Biochemist: How does a nanobody grip a largely nonpolar patch while also satisfying the backbone groups and histidines within it? That is the problem at this site on a bacterial DUF2169 domain-containing protein.

The target sequence is: MKITLTPVYMDAPLVLERAGDVLTLNGTAYDFTPLPEGATLPRAAVGCDWLASDVARVDGALQLTLILPHGGHAPPRTLFPAPVIDPPDGPVPLPPFSTSVPTPATEDDTDGN

The starting nanobody is: EVQLVESGGGLVQPGRSLTLSCAASGFTSDYYAMGWYRQAPGKQRELVAAITDDDTYIADSVKGRFTISRDNAKNSIYLQMNSLRPEDTALYYCALRVFEKRGGYYWSTLYWGQGTQVTVSS

This is the structural model for those sequences.
């Protein structure tokens, strides 16, 4: 499974969970198990507001793009997200919605801990 | 209209340094981020470094050797590459993500430079 992420500044975070070919987005489950190899399911047919692409099965793996919501102080990793590749079942880690703690840029913390 | 002008690539010996530059123009939004990706032959494009108003990112594979900096007056970023190794050989791409308000949200567009080749060979 390959999930590409496209950042959008918005107020609502996304909670993503995986169970095989079932993705649960903010509590709503979408089952892609019926999608055959080499087939593409149009975005409109899925009816998922978080989906930013069609869904395809390529070499046995689902491929899709999701909206990645973020706040005004999102860290660089959230604005240039890596694809999520073959995440384990359960909660799928996503890049942070915002900086959770103020982190000074370029600060060298060498206090010796 | 959006333009990314890259420079600074070349052929260098191992252990030497290069500085890559990227100047961005042709957009009006104050909400954007910039970074450097690289793609070695037969490999996937990977994020090397990125910079926002609040923070920087450097990939673990180059941490301690590469740094990123920004000149806001010129909408430019720089990648300082020190202690270059043959495995750093790649096509290096500048990337720009611009956010623009549409409806109630800020939607993003990702722009790519044409790439500048860095070759590290003895």
């Amino acid at each position: 499974m390959k999930i590409t992420l496209t950042p959008v500044y918005m107020d609502a975070p996304l909670v993503l969970e995986r169970a095989g070919d079932v993705l649960t987005l903010n509590g709503t489950a979408y089952d892609f198990t019926p999608l055959p190899e080499g087939a593409t399911l149009p975005r409109a047919a899925v009816g998922c507001d978080w989906l930013a692409s069609d869904v395809a099965r390529v070499d046995g793996a689902l491929q899709l793009t999701l909206i990645l919501p973020h706040g005004g102080h999102a860290p660089p990793r959230t604005l240039f997200p890596a694809p999520v590749i073959d995440p384990p079942d359960g909660p799928v880690p996503l890049p942070p919605f915002s900086t959770s703690v103020p982190t000074p840029a370029t600060e060298d913390d060498t206090d010796g801990n | 209209e959006v333009q990314l002008v890259e420079s600074g690539g070349g052929l260098v010996q191992p252990g030497r340094s290069l500085t890559l530059s990227c100047a961005a123009s042709g957009f009006t939004s104050d909400y954007y981020a910039m970074g450097w990706y690289r793609q070695a032959p037969g490999k996937q494009r990977e994020l090397v470094a990125a910079i926002t108003d609040d923070d920087t990112y450097i990939a673990d594979s180059v941490k301690g050797r590469f740094t990123i900096s920004r000149d806001n007056a010129k909408n430019s970023i720089y990648l300082q590459m020190n202690s270059l190794r043959p495995e750093d050989t790649a096509l290096y791409y500048c990337a720009l993500r611009v956010f623009e308000k549409r409806g109630g949200y800020y939607w993003s567009t990702l722009y790519w430079g044409q790439g500048t080749q860095v070759t590290v060979s003895s």

Structural biologist: The structures are computed, and every effect comes from a model's assessment of the interface, not from measurement. Numbering runs sequentially along each chain, without an antibody scheme. All swaps are in the binder, and each step is compared with the reference, the best design so far.

Biochemist: What does tyrosine 105 to leucine do in CDR3?

Structural biologist: It is predicted to be neutral. Tyrosine rests against the target's Met10, whereas leucine meets its Val8, apparently trading one nonpolar contact for a comparable one. The starting design remains the reference.

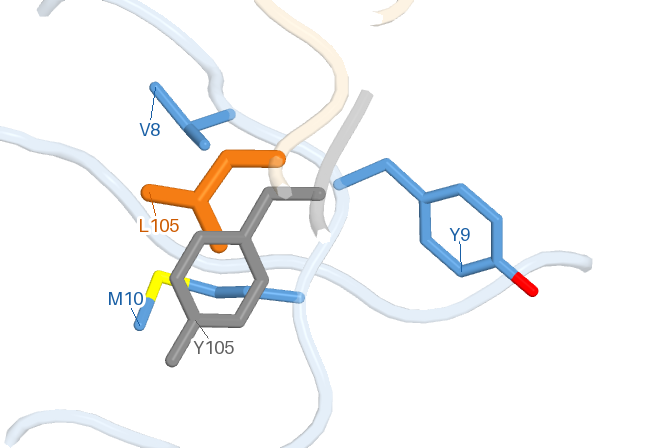
Tyrosine 105 to leucine, with the old side chain gray, the new one orange, and target Val8, Tyr9 and Met10 blue. Each close-up shows one of several predicted models, with close polar atoms joined by dashes; the text goes by what most predictions agree on, which may be fewer bonds.

Biochemist: And tyrosine 105 to leucine together with threonine 109 to glutamate?

Structural biologist: Computed binding is essentially unchanged. Leucine again shifts the contact from target Met10 to Val8, and neither residue at 109 engages the target consistently. Neither swap is kept.

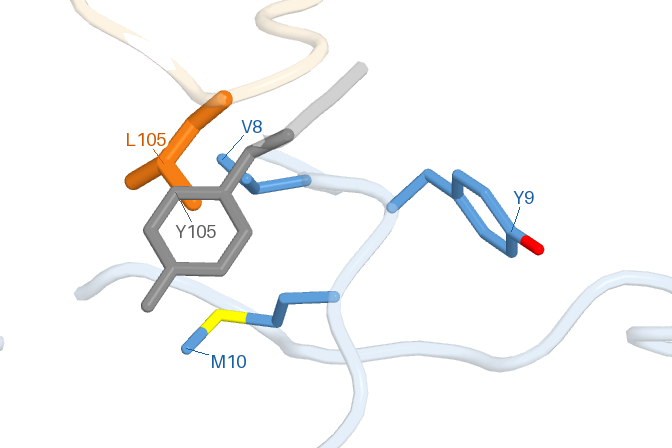
Tyrosine 105 to leucine beside target Val8, Tyr9 and Met10.

Biochemist: What about alanine 33 to tyrosine in CDR1?

Structural biologist: Predicted affinity increases. Both residues touch the target's Leu79 and Phe80, but the ring probably covers this hydrophobic pair more fully than a methyl group can. The binder's Thr52 also gains contact with that leucine. Tyr33 joins the reference.

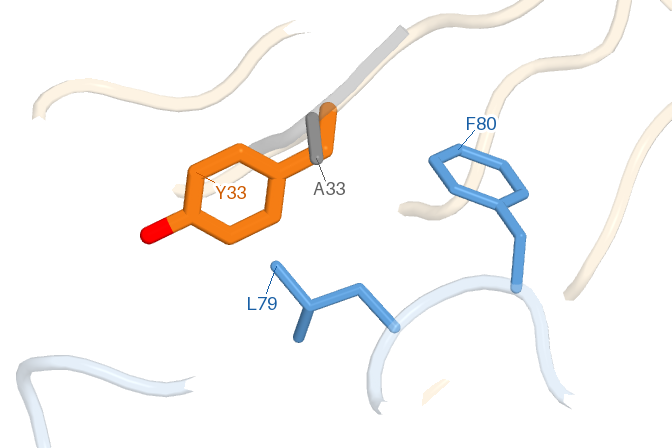
Alanine 33 to tyrosine beside target Leu79 and Phe80.

Biochemist: And tyrosine 31 to phenylalanine?

Structural biologist: This is predicted to be beneficial, and it is carried forward. Either ring lies against the target's Tyr9, so the contacts alone don't explain the gain. Perhaps the hydroxyl gives up water without finding a compensating partner.

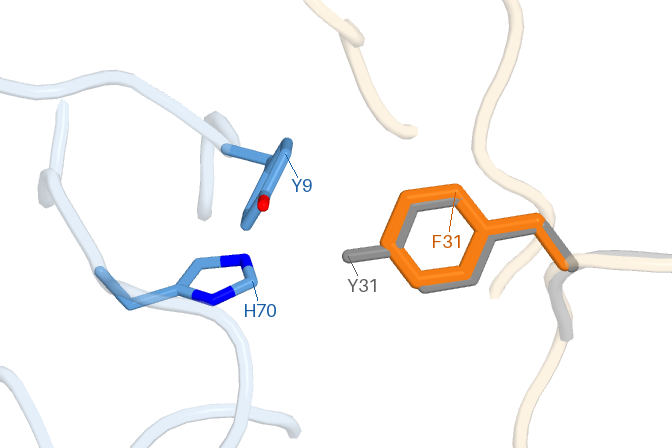
Tyrosine 31 to phenylalanine near target Tyr9 and His70.

Biochemist: Back in CDR3, what follows from serine 108 to aspartate?

Structural biologist: Computed binding goes down sharply. Serine hydrogen-bonds to the backbone of target Pro7. Aspartate bonds to target Thr6 instead, and the binder's Leu110 loses contact with target Phe80. A carboxylate cannot donate a hydrogen bond as a hydroxyl does, which may explain the cost. Ser108 stays.

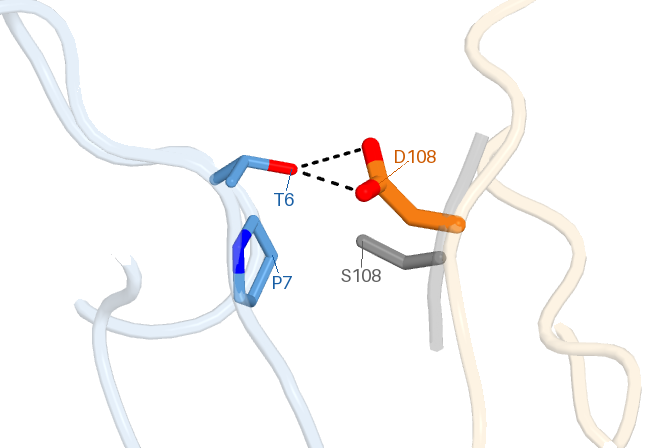
Serine 108 to aspartate beside target Thr6 and Pro7.

Biochemist: How about methionine 34 to phenylalanine with alanine 50 to isoleucine?

Structural biologist: The pair is predicted to impair binding and is dropped. Residue 34 only grazes target Phe80 either way. Isoleucine keeps alanine's contact with that ring and adds the target's Pro76 and Arg77, but binder Thr52 loses target Leu79. Extra bulk may disturb the fit, though neither swap can be singled out.

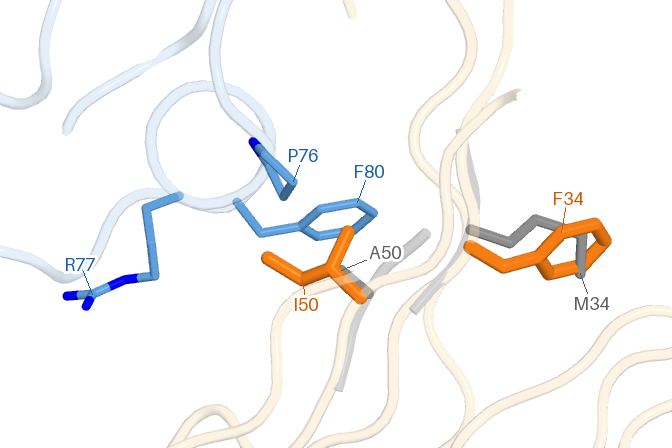
Alanine 50 to isoleucine and methionine 34 to phenylalanine, with target Pro76, Arg77 and Phe80.

Biochemist: And threonine 52 to serine with alanine 95 to glutamate?

Structural biologist: That design is expected to be a weaker binder, so the reference stands. Lacking threonine's methyl, serine keeps target Pro76 but exchanges Leu79 for Pro75. Residue 95 remains at the fringe of target Phe80, which binder Leu110 no longer reaches. Either lost packing or a charge near the ring could be responsible.

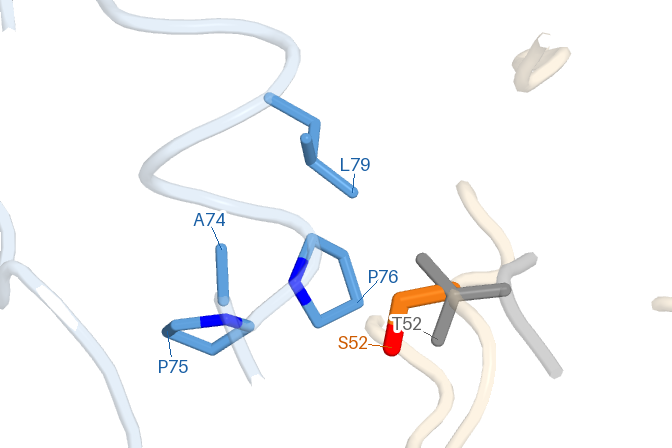
Threonine 52 to serine near target Ala74, Pro75, Pro76 and Leu79.

Biochemist: What does serine 108 to alanine do?

Structural biologist: It is predicted to be strongly deleterious and is not kept. Alanine touches target Pro7, but its methyl cannot hydrogen-bond to the backbone, and binder Leu110 again leaves target Phe80. Together with the aspartate result, this suggests that the hydroxyl itself matters.

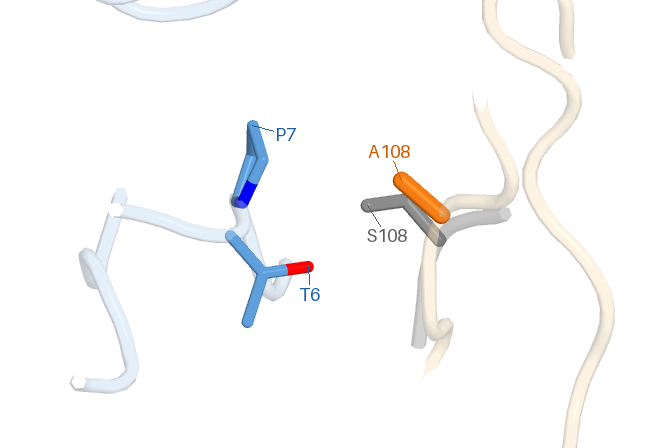
Serine 108 to alanine beside target Thr6 and Pro7.

Biochemist: Suppose tyrosine 33 to alanine comes with threonine 52 to tyrosine?

Structural biologist: Predicted affinity decreases greatly. Both positions keep their target partners, but binder Asp54 loses its hydrogen bond to target His73, and binder Tyr57 comes off target Pro76. Undoing the earlier gain at 33 probably contributes, and a ring at 52 may displace CDR2. Both swaps are discarded.

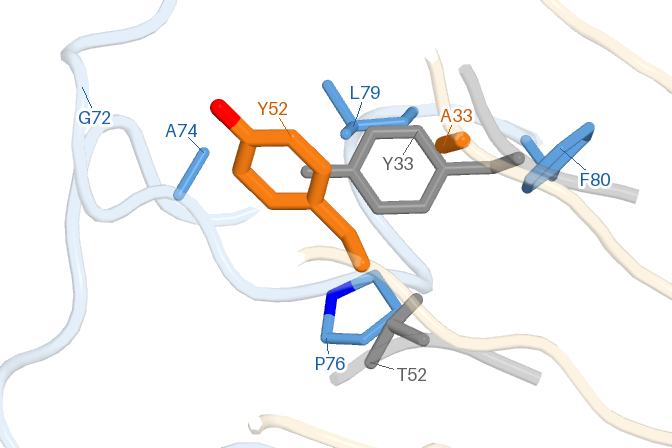
Threonine 52 to tyrosine and tyrosine 33 to alanine, with target Pro76, Leu79 and Phe80.

Biochemist: What about tyrosine 32 to asparagine?

Structural biologist: Computed binding holds about level. Although both its neighbours touch the target, position 32 makes no persistent contact with either side chain, which likely explains the tolerance. The reference keeps tyrosine.

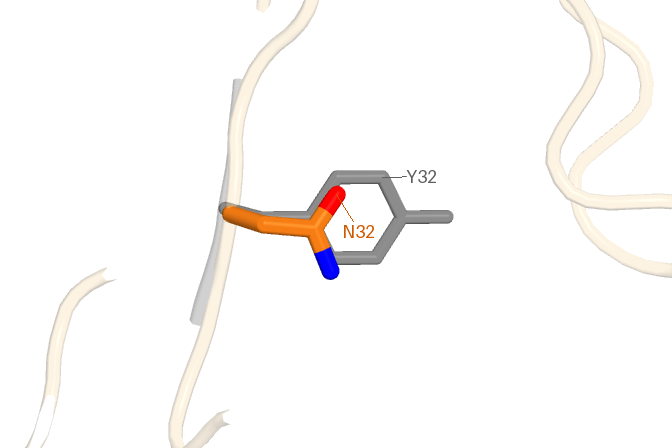
Tyrosine 32 to asparagine, with no target residue close enough to draw.

Biochemist: And next door, phenylalanine 31 to arginine?

Structural biologist: Computed binding goes down, so Phe31 stays. Arginine still lies against target Tyr9, but a flexible, charged chain seems a poorer partner for that ring. Of the three residues tried here, the predictions prefer the least polar.

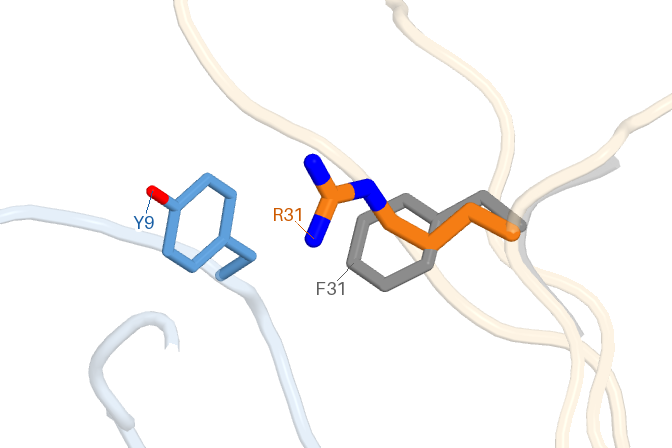
Phenylalanine 31 to arginine beside target Tyr9.

Biochemist: How does glycine 35 to aspartate fare with threonine 52 to alanine?

Structural biologist: Together they are predicted to impair binding severely, and neither is retained. Glycine scarcely reaches target Phe80, whereas aspartate presses against it, plausibly burying a charge. Meanwhile Ala52 holds target Pro76 but loses Leu79. The two effects cannot be separated.

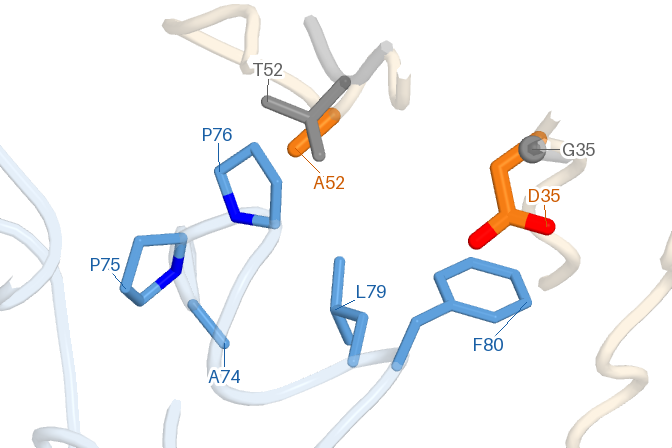
Threonine 52 to alanine and glycine 35 to aspartate, with target Pro76, Leu79 and Phe80.

Biochemist: And methionine 34 to asparagine with threonine 52 to isoleucine?

Structural biologist: Predicted affinity decreases, leaving the reference unchanged. Residue 34 still only brushes target Phe80, and isoleucine keeps target Pro76 and Leu79. Binder Ser108 gains a backbone hydrogen bond with target Pro7, but the binder's Asp54, Asp55 and Tyr57 lose their respective links to target His73, Pro76 and Arg77. CDR2 may be shifted by either swap.

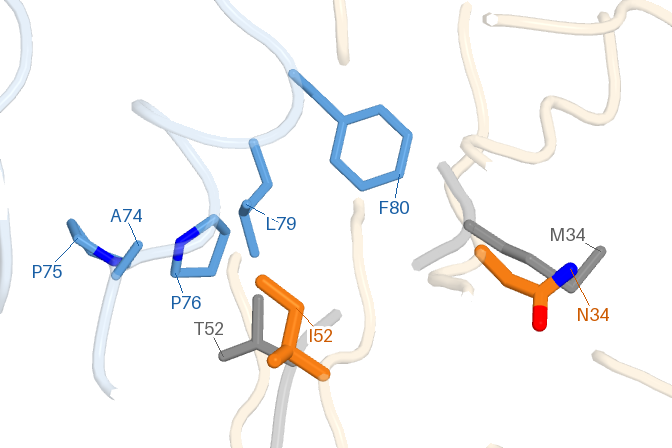
Threonine 52 to isoleucine and methionine 34 to asparagine, with target Pro76, Leu79 and Phe80.

Biochemist: What about phenylalanine 99 to tyrosine with tyrosine 105 to asparagine?

Structural biologist: Computed binding goes up, and both enter the reference. Phenylalanine touches the target's Pro7, His70 and Leu79. Tyrosine gives up that leucine, adds target Val8 and Tyr9, and hydrogen-bonds to the histidine. Residue 105, by now touching target Val8 and Met10, keeps only the methionine. A ring that also satisfies a polar partner is a plausible explanation, but this step isolates neither swap.

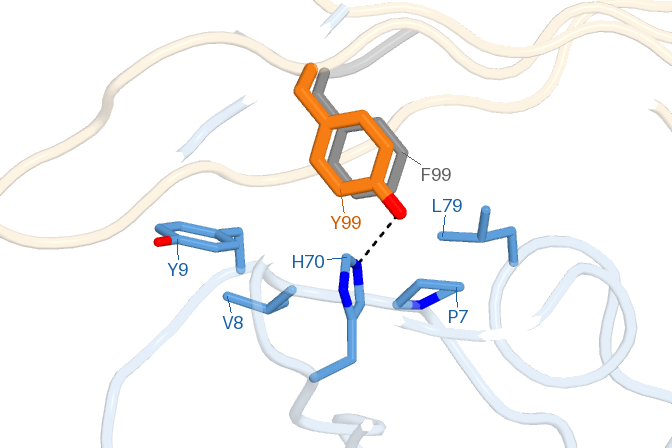
Phenylalanine 99 to tyrosine among target Pro7, Val8, Tyr9, His70 and Leu79.

Biochemist: What does glycine 35 to leucine do?

Structural biologist: The result is expected to be a much weaker binder. Leucine reaches target Phe80, but binder Tyr37 loses that ring and binder Thr52 loses target Pro76. Since the designs with a charged and a nonpolar residue here both suffer, I infer there is little room for a side chain. Gly35 stays.

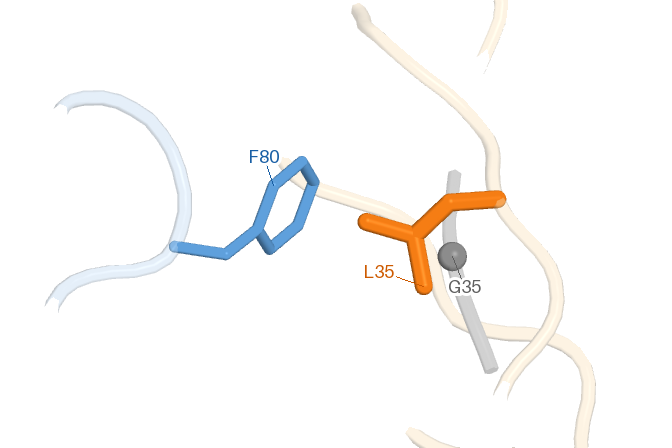
Glycine 35 to leucine beside target Phe80.

Biochemist: And tyrosine 99 to glutamate with asparagine 105 to glycine?

Structural biologist: This pair is predicted to be highly deleterious and is set aside. Glutamate hydrogen-bonds to target His70 and the backbone of target Tyr9, but lacks the ring's packing along that strand. Glycine lets go of target Met10. The binder also loses Phe31's packing and Tyr106's backbone bond with target Tyr9, plus Trp107's contact with target Val8. Glutamate's hydrogen bonds apparently cannot offset these combined losses.

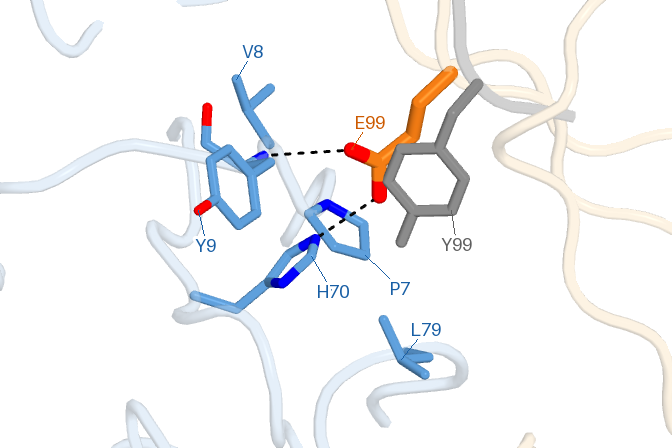
Tyrosine 99 to glutamate among target Pro7, Val8, Tyr9, His70 and Leu79.

Biochemist: In CDR2, what about aspartate 55 to leucine?

Structural biologist: Predicted affinity hardly moves, and Asp55 remains. Leucine adds target Pro75 to the existing contact with Pro76, but this spot may be too exposed for extra nonpolar surface to matter.

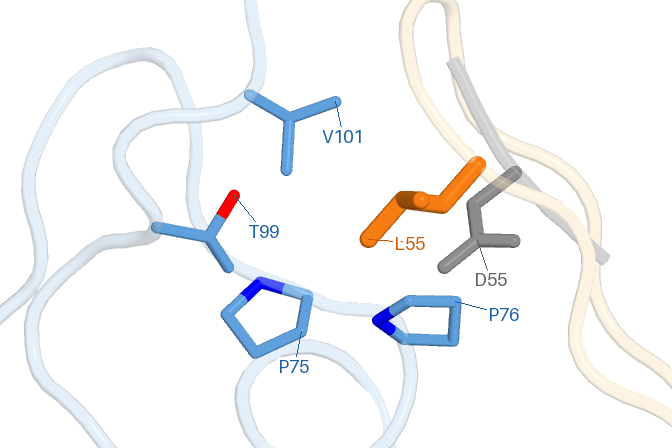
Aspartate 55 to leucine near target Pro75, Pro76, Thr99 and Val101.

Biochemist: And asparagine 105 to leucine?

Structural biologist: The swap is predicted to be neutral and is not adopted. Leucine touches target Val8 as well as Met10. As in the earlier leucine steps, position 105 seems to tolerate quite different side chains.

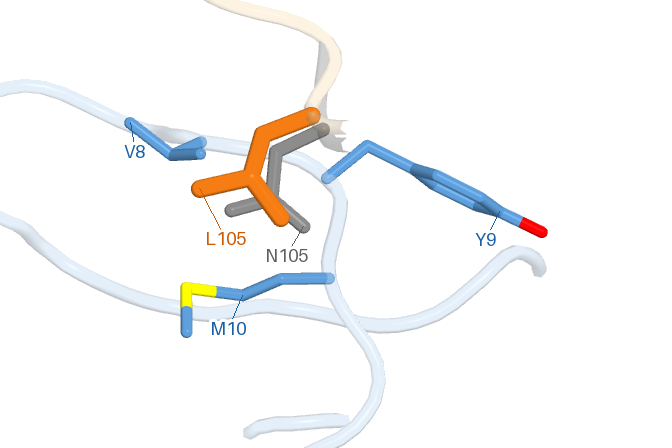
Asparagine 105 to leucine beside target Val8, Tyr9 and Met10.

Biochemist: What happens with tyrosine 57 to arginine?

Structural biologist: Computed binding stays about the same. Arginine keeps the contact with target Pro76 and adds target Arg77, bringing two positive charges close. Added packing and repulsion may cancel. Tyr57 stays.

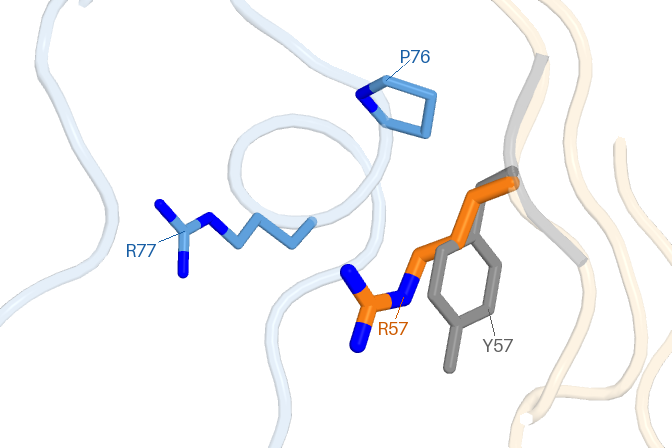
Tyrosine 57 to arginine beside target Pro76 and Arg77.

Biochemist: Which design comes out best overall?

Structural biologist: The one combining tyrosine 31 to phenylalanine, alanine 33 to tyrosine, phenylalanine 99 to tyrosine and tyrosine 105 to asparagine. It is expected to be a much stronger binder than the start, and its interface is confidently predicted.

Its sequence is: EVQLVESGGGLVQPGRSLTLSCAASGFTSDFYYMGWYRQAPGKQRELVAAITDDDTYIADSVKGRFTISRDNAKNSIYLQMNSLRPEDTALYYCALRVYEKRGGNYWSTLYWGQGTQVTVSS

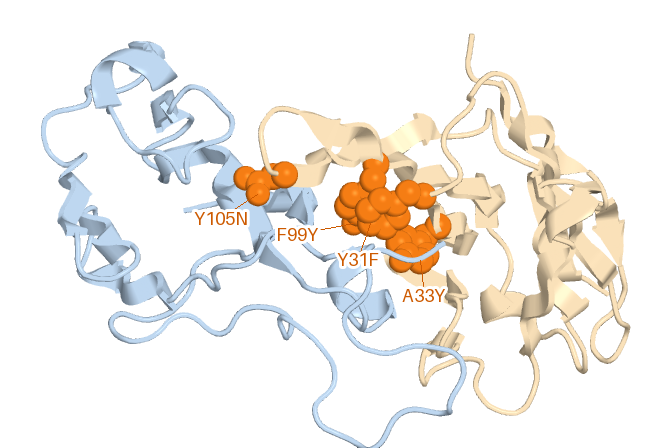
The whole final complex, with the target pale blue, the binder pale orange, and side chains that differ from the start as orange spheres.

Biochemist: So what does this target want from a binder?

Structural biologist: The predictions favor covering two patches. Along the target strand from Pro7 to Tyr9, they favor a nonpolar ring at binder position 31, a small hydroxyl donor at 108, and tyrosine at 99 reaching target His70, at least alongside Asn105. The binder's Tyr106 and Trp107 add backbone pairing and packing, though no swap tests them.

Around the target's Pro76, Leu79 and Phe80, they favor a tyrosine ring at binder position 33 and glycine at 35. Compact Ala50 and Thr52 look worth keeping, although they change only in paired swaps. The binder's Tyr37, Leu47, Arg97 and Leu110 surround target Phe80, while binder Asp54 hydrogen-bonds to target His73.

Binder positions 32, 55, 57, 105 and 109 tolerate some variation. The predictions argue against bulk or charge at 35, arginine at 31, losing the hydroxyl at 108, and crowding the residues already fitted around target Phe80.